Interviewer: The target is 6-phosphogluconolactonase from Pseudomonadota, possibly a single domain: MTDAPIAAAGANYAPDASIEAITDFVAGMLAGDKPRAVAVPGGSTPGPILAALAERSDLAWADVAVWLTDDRCVPTDHPASNFGLLERSLAATGAALIPLEQGVTPPPFDLVWLGMGADGHIASLFPNTDPHADGALEVVRLTPDPLPPEAPFDRLSLTLSALVRARHIMLVLKGTEKRKVLGDALSGANDLPIARLLKAAHAPVTIFWSET

The starting minibinder has 94 residues: VEEEFAELLGLVKAFRHQKIAERAGTAPPFGPFSHLSKEETAKALMRLFNTLSEADRDEFYAGLSEDDRITFWKMVALYKKVAKREGLPKGDRR

Computed backbone of the complex, before any changes:
Amino acid sequence: MTDAPIAAAGANYAPDASIEAITDFVAGMLAGDKPRAVAVPGGSTPGPILAALAERSDLAWADVAVWLTDDRCVPTDHPASNFGLLERSLAATGAALIPLEQGVTPPPFDLVWLGMGADGHIASLFPNTDPHADGALEVVRLTPDPLPPEAPFDRLSLTLSALVRARHIMLVLKGTEKRKVLGDALSGANDLPIARLLKAAHAPVTIFWSET
Amino acid sequence: VEEEFAELLGLVKAFRHQKIAERAGTAPPFGPFSHLSKEETAKALMRLFNTLSEADRDEFYAGLSEDDRITFWKMVALYKKVAKREGLPKGDRR
């Protein structure tokens, strides 16, 4: 019973978590001649993937609005700004890059791309923020507690209700500790923010996991 | 308010048509805003949108189709770039 087919319940591990596999998946989700919206995370993982996506000739970036899942409440030229990273990665593509502003209502997304912390947080929805899927569909300002020492700032974050308004959710995470936390969330063994996302999501969830 | 909403929607549709025609190398479809560039269309949208109350802005946005909401945000992003370049007011975004 411990190994219930979690993948069969609407969340699936991709067979390959390489940058190329993730890049191909994202390009497929954004393909076509219609407006597309994607929400992307900050941190060290997105940079190489965004660089690979920016080089793709088969992406119609002019049709894409790129949002963030969350950002730090700092000026855009600050090293901790996720919007600053987004600009450096995608400015040459012609995509519309959308900074987060408190209180705005995002469009539905074709793809929501998330990482996950070891504490099960997604976006900047830390356990102390007690996110719920029936909350407001907007961007909120939040204070993590405990405040991470390497990023000791308030956050702007899409709410849980905004994150689940997606045609597809993609999780990209590394390491056996995070896989355990995600596995517990999938089986109902915790009620961390990731578990609440998974319970509320009606869309497919694809997991790109690597040990290292 | 209804007249303003109709004009705003027309600007969103015109922006989408301008991008399609530009990509295809053809003239955009004839319409009330077909003479505007994409930058002029974004400026016209934001000029009118920023005259609305917060409640009316929310109502307009909520009434847009999914594709039109995405296009709307593309126009907002273009306006911010143009406004910074030209020294235009940024407007109220709430």

Where do they meet?

Designer: The binder's helix 4 lies across target strands and loops, including Pro35, Ala37, Trp67 and Pro107. Helix 1 reaches target Asp63, and helix 3 meets target Thr105. All structures and outcomes here are computed predictions, untested by experiment.

Interviewer: What about glutamine in place of Lys19, which grazes target Ala62 from helix 1?

Designer: Predicted binding is stronger, making this the running best. Gln19 hydrogen-bonds to that alanine's backbone, while binder Arg16 gains bonds to target Asp33 and Asp63. Both effects may help.

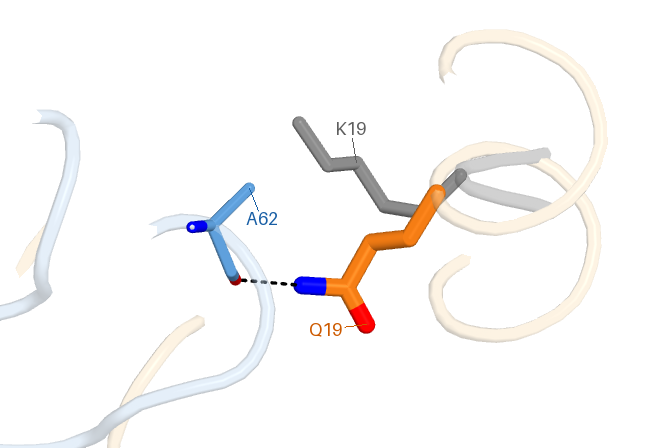
Glutamine (orange) in place of Lys19 (gray), with target Ala62 (blue). Each close-up shows one of several predicted models, with close polar atoms joined by dashes; the text goes by what most predictions agree on, which may be fewer bonds.

Interviewer: And lysine in place of Arg23, which touches target Asp33 and salt-bridges Asp63 from helix 1?

Designer: Predicted binding is weaker. Lysine pairs with both aspartates, so the contacts don't explain the loss.

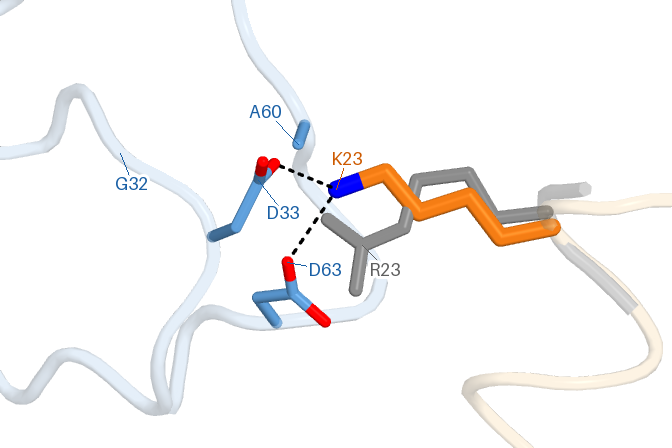
Lysine in place of Arg23, with target Asp33 and Asp63.

Interviewer: Helix 4's Ile70 rests against target Pro35, Arg36, Ala37 and Pro107. What does methionine do in its place?

Designer: It is predicted to diminish binding sharply. No reliable pose emerges; perhaps the flexible chain fits this patch poorly.

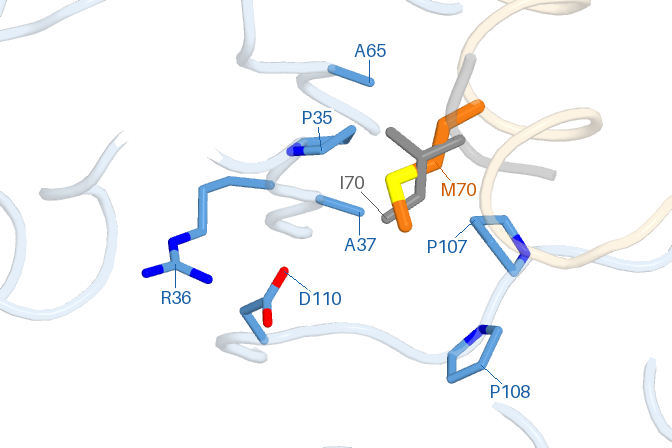
Methionine in place of Ile70, with target Pro35, Ala37 and Pro107.

Interviewer: And phenylalanine in place of Tyr61, which leans on target Thr105 from helix 3 and hydrogen-bonds to its backbone?

Designer: Predicted binding is much weaker, and the binder's placement becomes uncertain. Only the hydroxyl is removed, suggesting that its hydrogen bond matters.

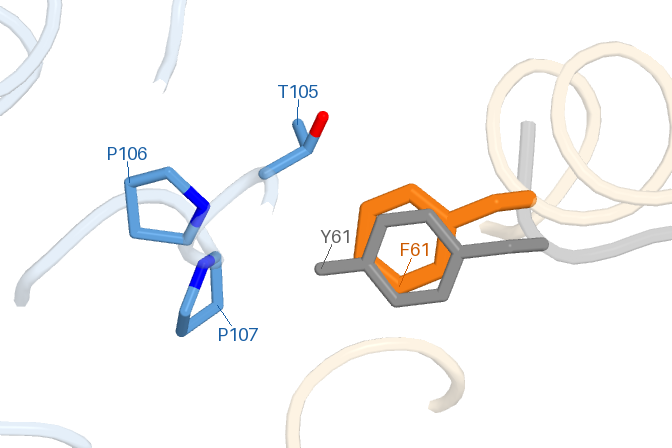
Phenylalanine in place of Tyr61, with target Thr105 and Pro106.

Interviewer: What about alanine in place of Asp67, which salt-bridges target Lys34 and touches Pro35 from helix 4?

Designer: Predicted binding is greatly reduced, with no dependable pose. Alanine probably lacks the charge and reach this spot favors.

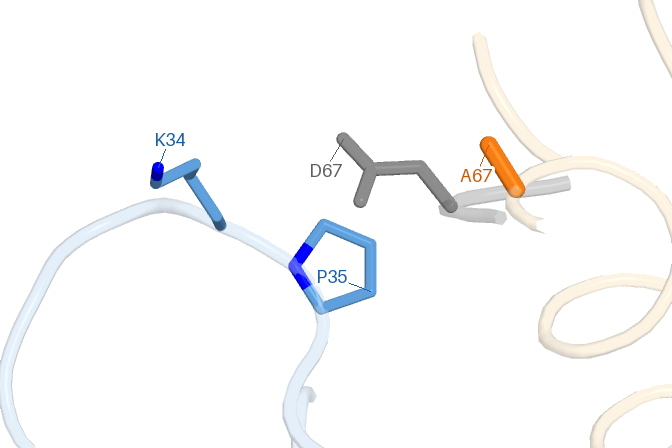
Alanine in place of Asp67, with target Lys34 and Pro35.

Interviewer: And methionine in place of Arg69, on helix 4 near target Arg165?

Designer: That is predicted to boost binding greatly, and it joins Gln19 in the running best. Met69 settles against target Pro107, and the replacement likely relieves repulsion between positive charges.

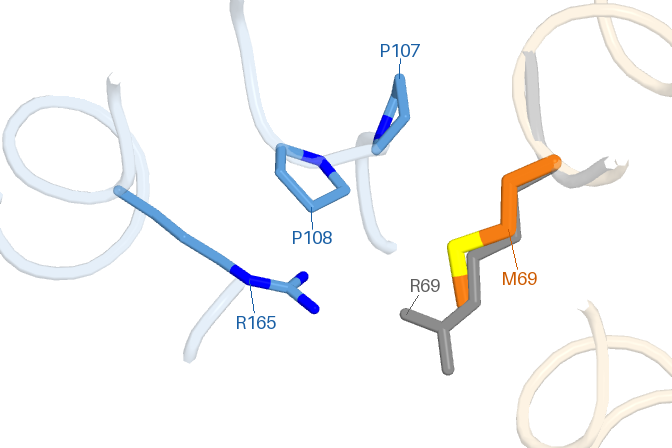
Methionine in place of Arg69, with target Pro107 and Arg165.

Interviewer: What about histidine in place of Tyr61, the hydrogen-bond partner of target Thr105?

Designer: Predicted binding is reduced. Histidine only brushes that threonine, although binder Met69 and Trp73 pick up contacts with it. It may be too short to reproduce tyrosine's bond.

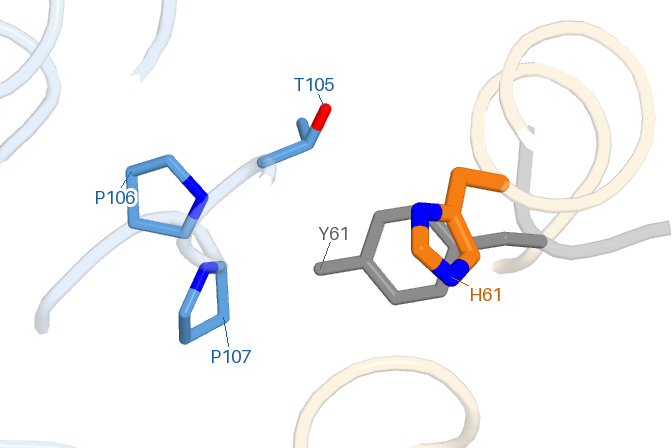
Histidine in place of Tyr61, with target Thr105.

Interviewer: Helix 4's Trp73 covers target Trp67, Ile98, Val104 and Pro107. How does serine fare in its place?

Designer: Predicted binding is far weaker. Serine retains only target Trp67. Binder Lys74 gains target Ala65, but binder Ala77 loses target Ala96. This broad hydrophobic patch apparently needs a large side chain.

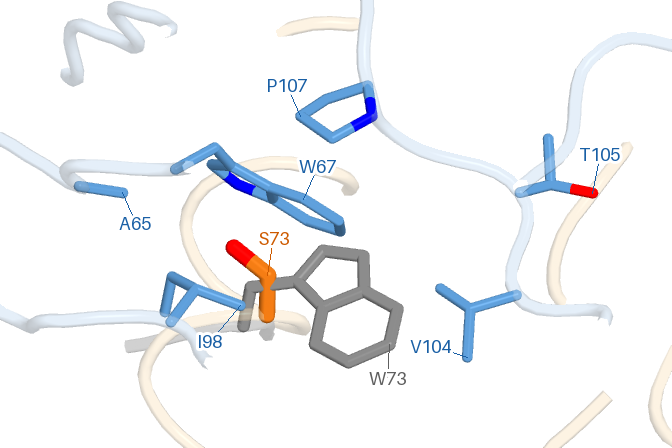
Serine in place of Trp73, with target Trp67, Ile98, Val104 and Pro107.

Interviewer: And arginine in place of Lys90, a loop residue without lasting target contact?

Designer: Predicted binding is essentially unchanged. Arg90 also stays unengaged, and binder Arg93's new contacts with target Gly103 and Val104 seem to add little.

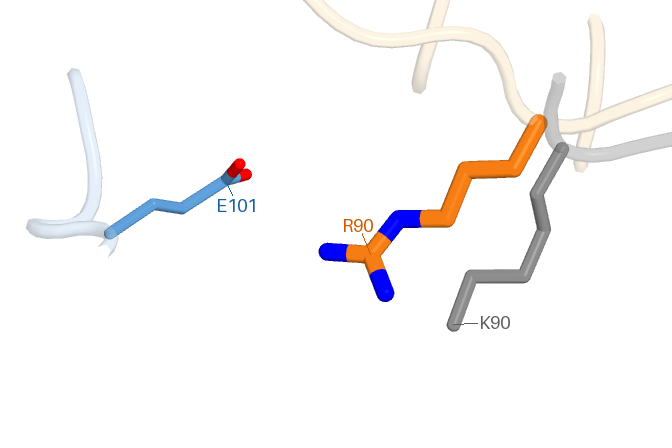
Arginine in place of Lys90, with target Glu101.

Interviewer: Loop residue Arg94 bonds to target Gly103's backbone and touches Val104. What about glutamine in its place?

Designer: Predicted binding stays about level. Glutamine merely skims target Glu101, suggesting that the old contacts are dispensable.

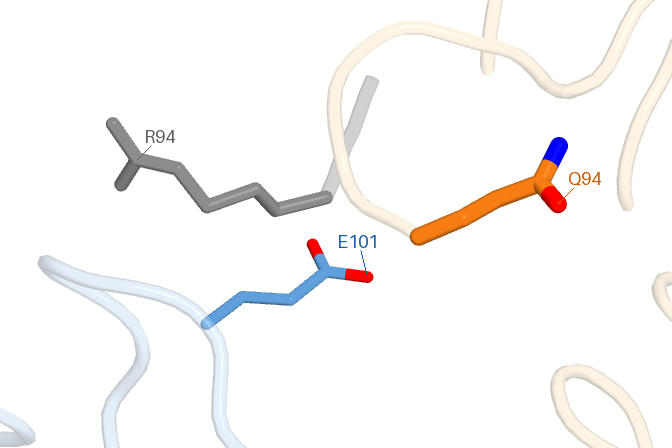
Glutamine in place of Arg94, with target Glu101 and the old binder overlaid on the new pose.

Interviewer: What about valine in place of Tyr61 together with aspartate in place of Ile70? The originals contact target Thr105 and the patch around Ala37, respectively.

Designer: Predicted binding is much weaker, without a trustworthy pose. Losing a hydrogen bond and burying a charge could both hurt, but this design cannot separate them.

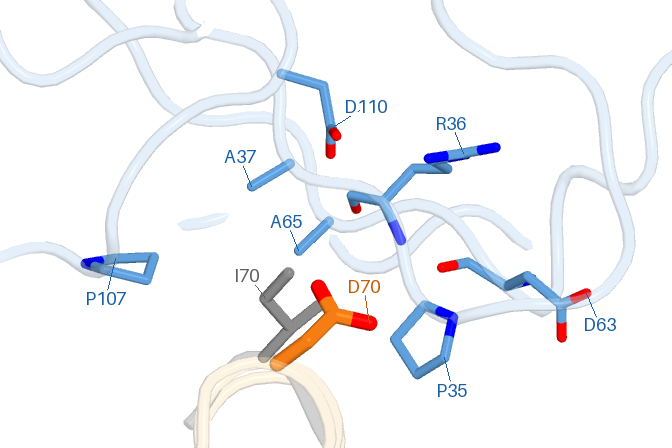
Aspartate in place of Ile70, overlaid on the earlier design's pose, with target Pro35, Ala37 and Pro107.

Interviewer: And glutamate in place of Asp67, the salt-bridge partner of target Lys34?

Designer: Predicted binding is about the same. Glutamate touches target Lys34 and Pro35 without the bridge. Binder Glu66 gains a bridge to target Arg167, while binder Ala77 loses target Ala96. Given the alanine result, packing or negative charge may matter more than that particular bridge.

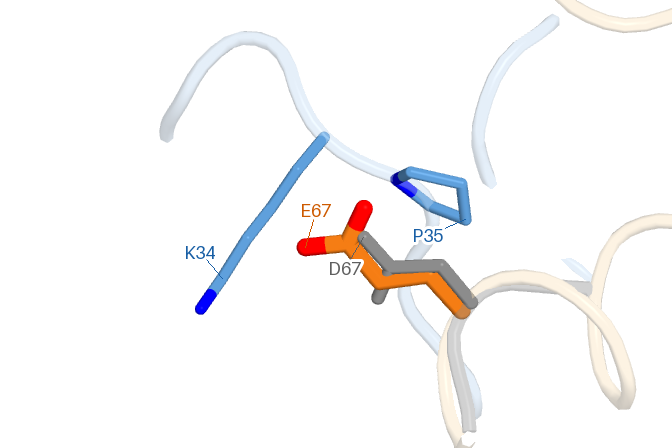
Glutamate in place of Asp67, with target Lys34 and Pro35.

Interviewer: How about tryptophan in place of Met69, which lies against target Pro107?

Designer: It is predicted to diminish binding severely. The binder cannot be placed confidently, possibly because the rigid rings crowd the interface.

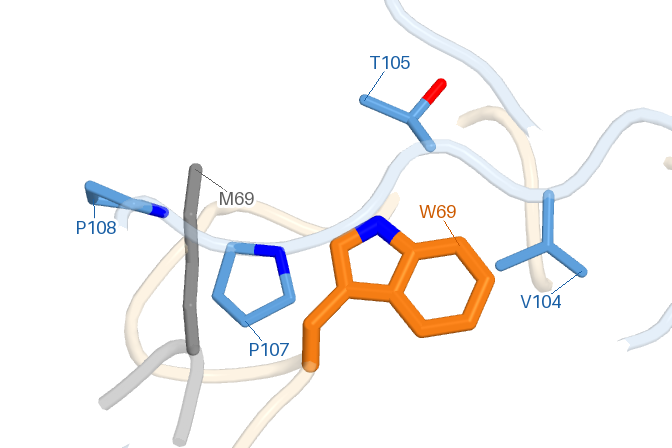
Tryptophan in place of Met69, with target Pro107 and Pro108.

Interviewer: And arginine in place of Asp58, plus isoleucine in place of Lys74? Helix 3's Asp58 has no persistent target contact; helix 4's Lys74 bonds to target Ala62's backbone and touches Asp63 and Ala96.

Designer: Predicted binding is improved, and both replacements enter the running best. Arg58 finds no steady partner, while Ile74 nestles against target Asp63, Val64, Ala65 and Ala96. Binder Gln19 and Arg23 gain hydrogen bonds to target Asp63 and Gly32, respectively. Broader packing is a plausible reason, but neither replacement is assessed alone.

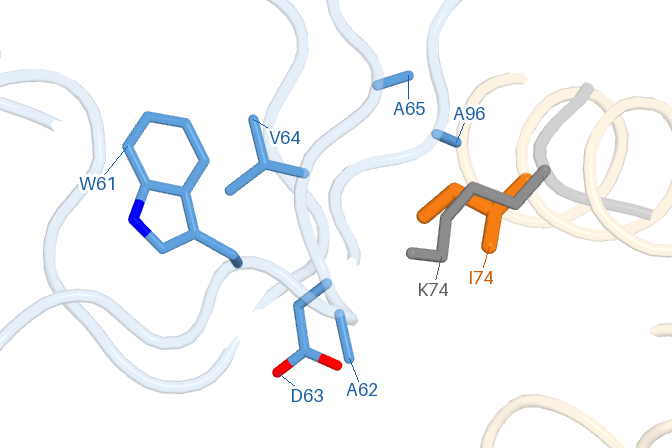
Isoleucine in place of Lys74, with target Asp63, Val64, Ala65 and Ala96.

Interviewer: What about glutamine in place of Met69, against target Pro107?

Designer: Predicted binding hardly changes, so methionine stays. Glutamine only grazes target Pro107, Pro108 and Arg165, suggesting that the earlier gain owes more to removing arginine than to methionine's packing.

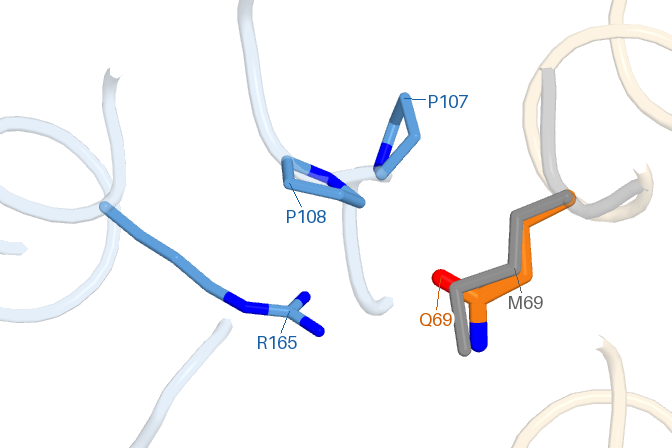
Glutamine in place of Met69, with target Pro107, Pro108 and Arg165.

Interviewer: And arginine in place of Lys80, which salt-bridges target Glu101 from helix 4?

Designer: Predicted binding is similar. Arginine keeps the bridge and adds contact with target Pro99; either positive residue seems adequate.

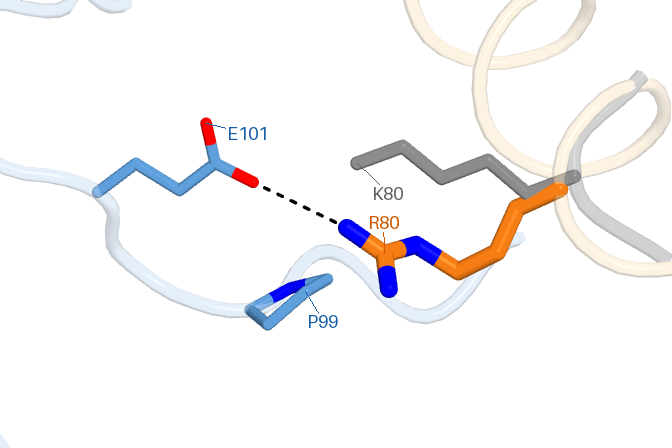
Arginine in place of Lys80, with target Pro99 and Glu101.

Interviewer: What about glutamine in place of Arg93, a loop residue with no stable partner in the running best?

Designer: Predicted binding is effectively unchanged. Glutamine scarcely reaches target Glu101, so this position probably contributes little.

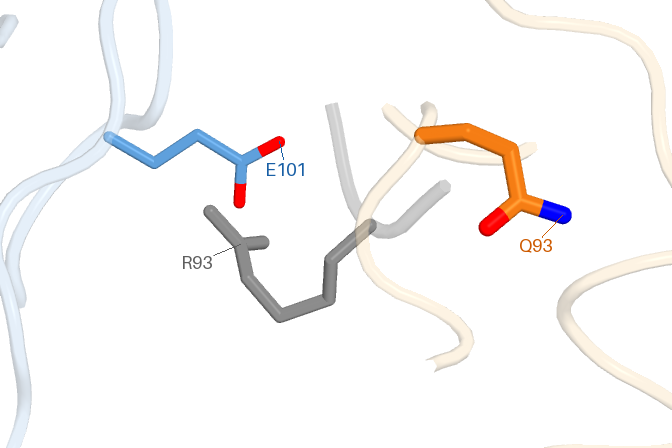
Glutamine in place of Arg93, with target Glu101 and the old binder overlaid on the new pose.

Interviewer: And leucine in place of Arg16, with tyrosine in place of Ile70? Helix 1's Arg16 bonds to target Asp33 and Asp63 and touches Pro35; Ile70 covers the patch around target Ala37.

Designer: Predicted binding is weaker. Leucine keeps only target Pro35. Tyrosine retains the patch and hydrogen-bonds to target Pro108's backbone, but binder Asp67 and Ile74 lose some packing, and binder Arg23 switches backbone partners. Lost polar bonds or added bulk could be responsible; the pair leaves that open.

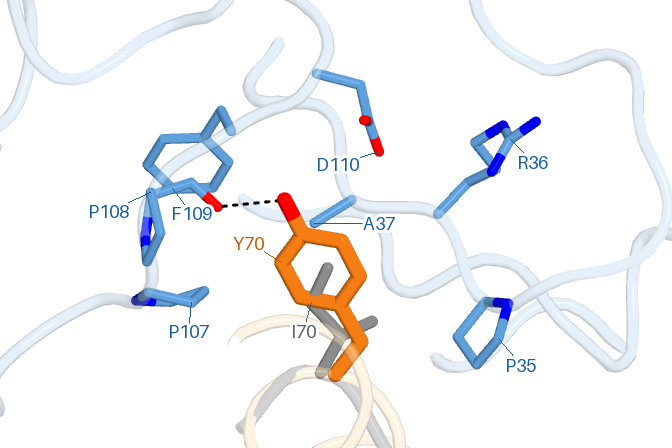
Tyrosine in place of Ile70, with target Pro35, Ala37, Pro107 and Pro108.

Interviewer: Which design is best overall?

Designer: The one carrying Gln19, Arg58, Met69 and Ile74, with a confidently modelled interface and far stronger predicted binding than the start: VEEEFAELLGLVKAFRHQQIAERAGTAPPFGPFSHLSKEETAKALMRLFNTLSEADRREFYAGLSEDDMITFWIMVALYKKVAKREGLPKGDRR

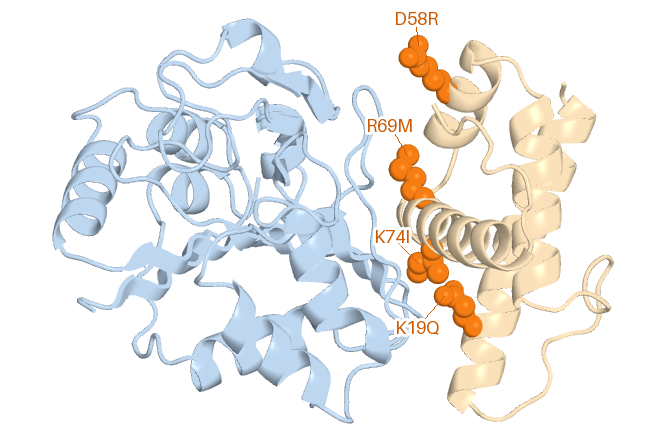
The final complex, with the target pale blue, the binder pale orange and side chains differing from the start as orange spheres.

Interviewer: What does this target want from a binder?

Designer: The predictions favor a hydrophobic face on helix 4: Ile70 against target Pro35 and Ala37, bulky Trp73 over target Trp67 and Ile98, and possibly Ile74 beside target Ala65. Around it, they favor Tyr61's hydroxyl reaching target Thr105's backbone, an acidic residue at binder position 67, and Arg16, Gln19 and Arg23 around target Asp63. Lysine or arginine serves at binder position 80, methionine or glutamine suits position 69, and the terminal loop tolerates change. They argue against positive charge or great bulk at 69, shrinking Trp73 or Asp67, removing Tyr61's hydroxyl, and assuming that a similar residue can stand in for Ile70 or Arg23.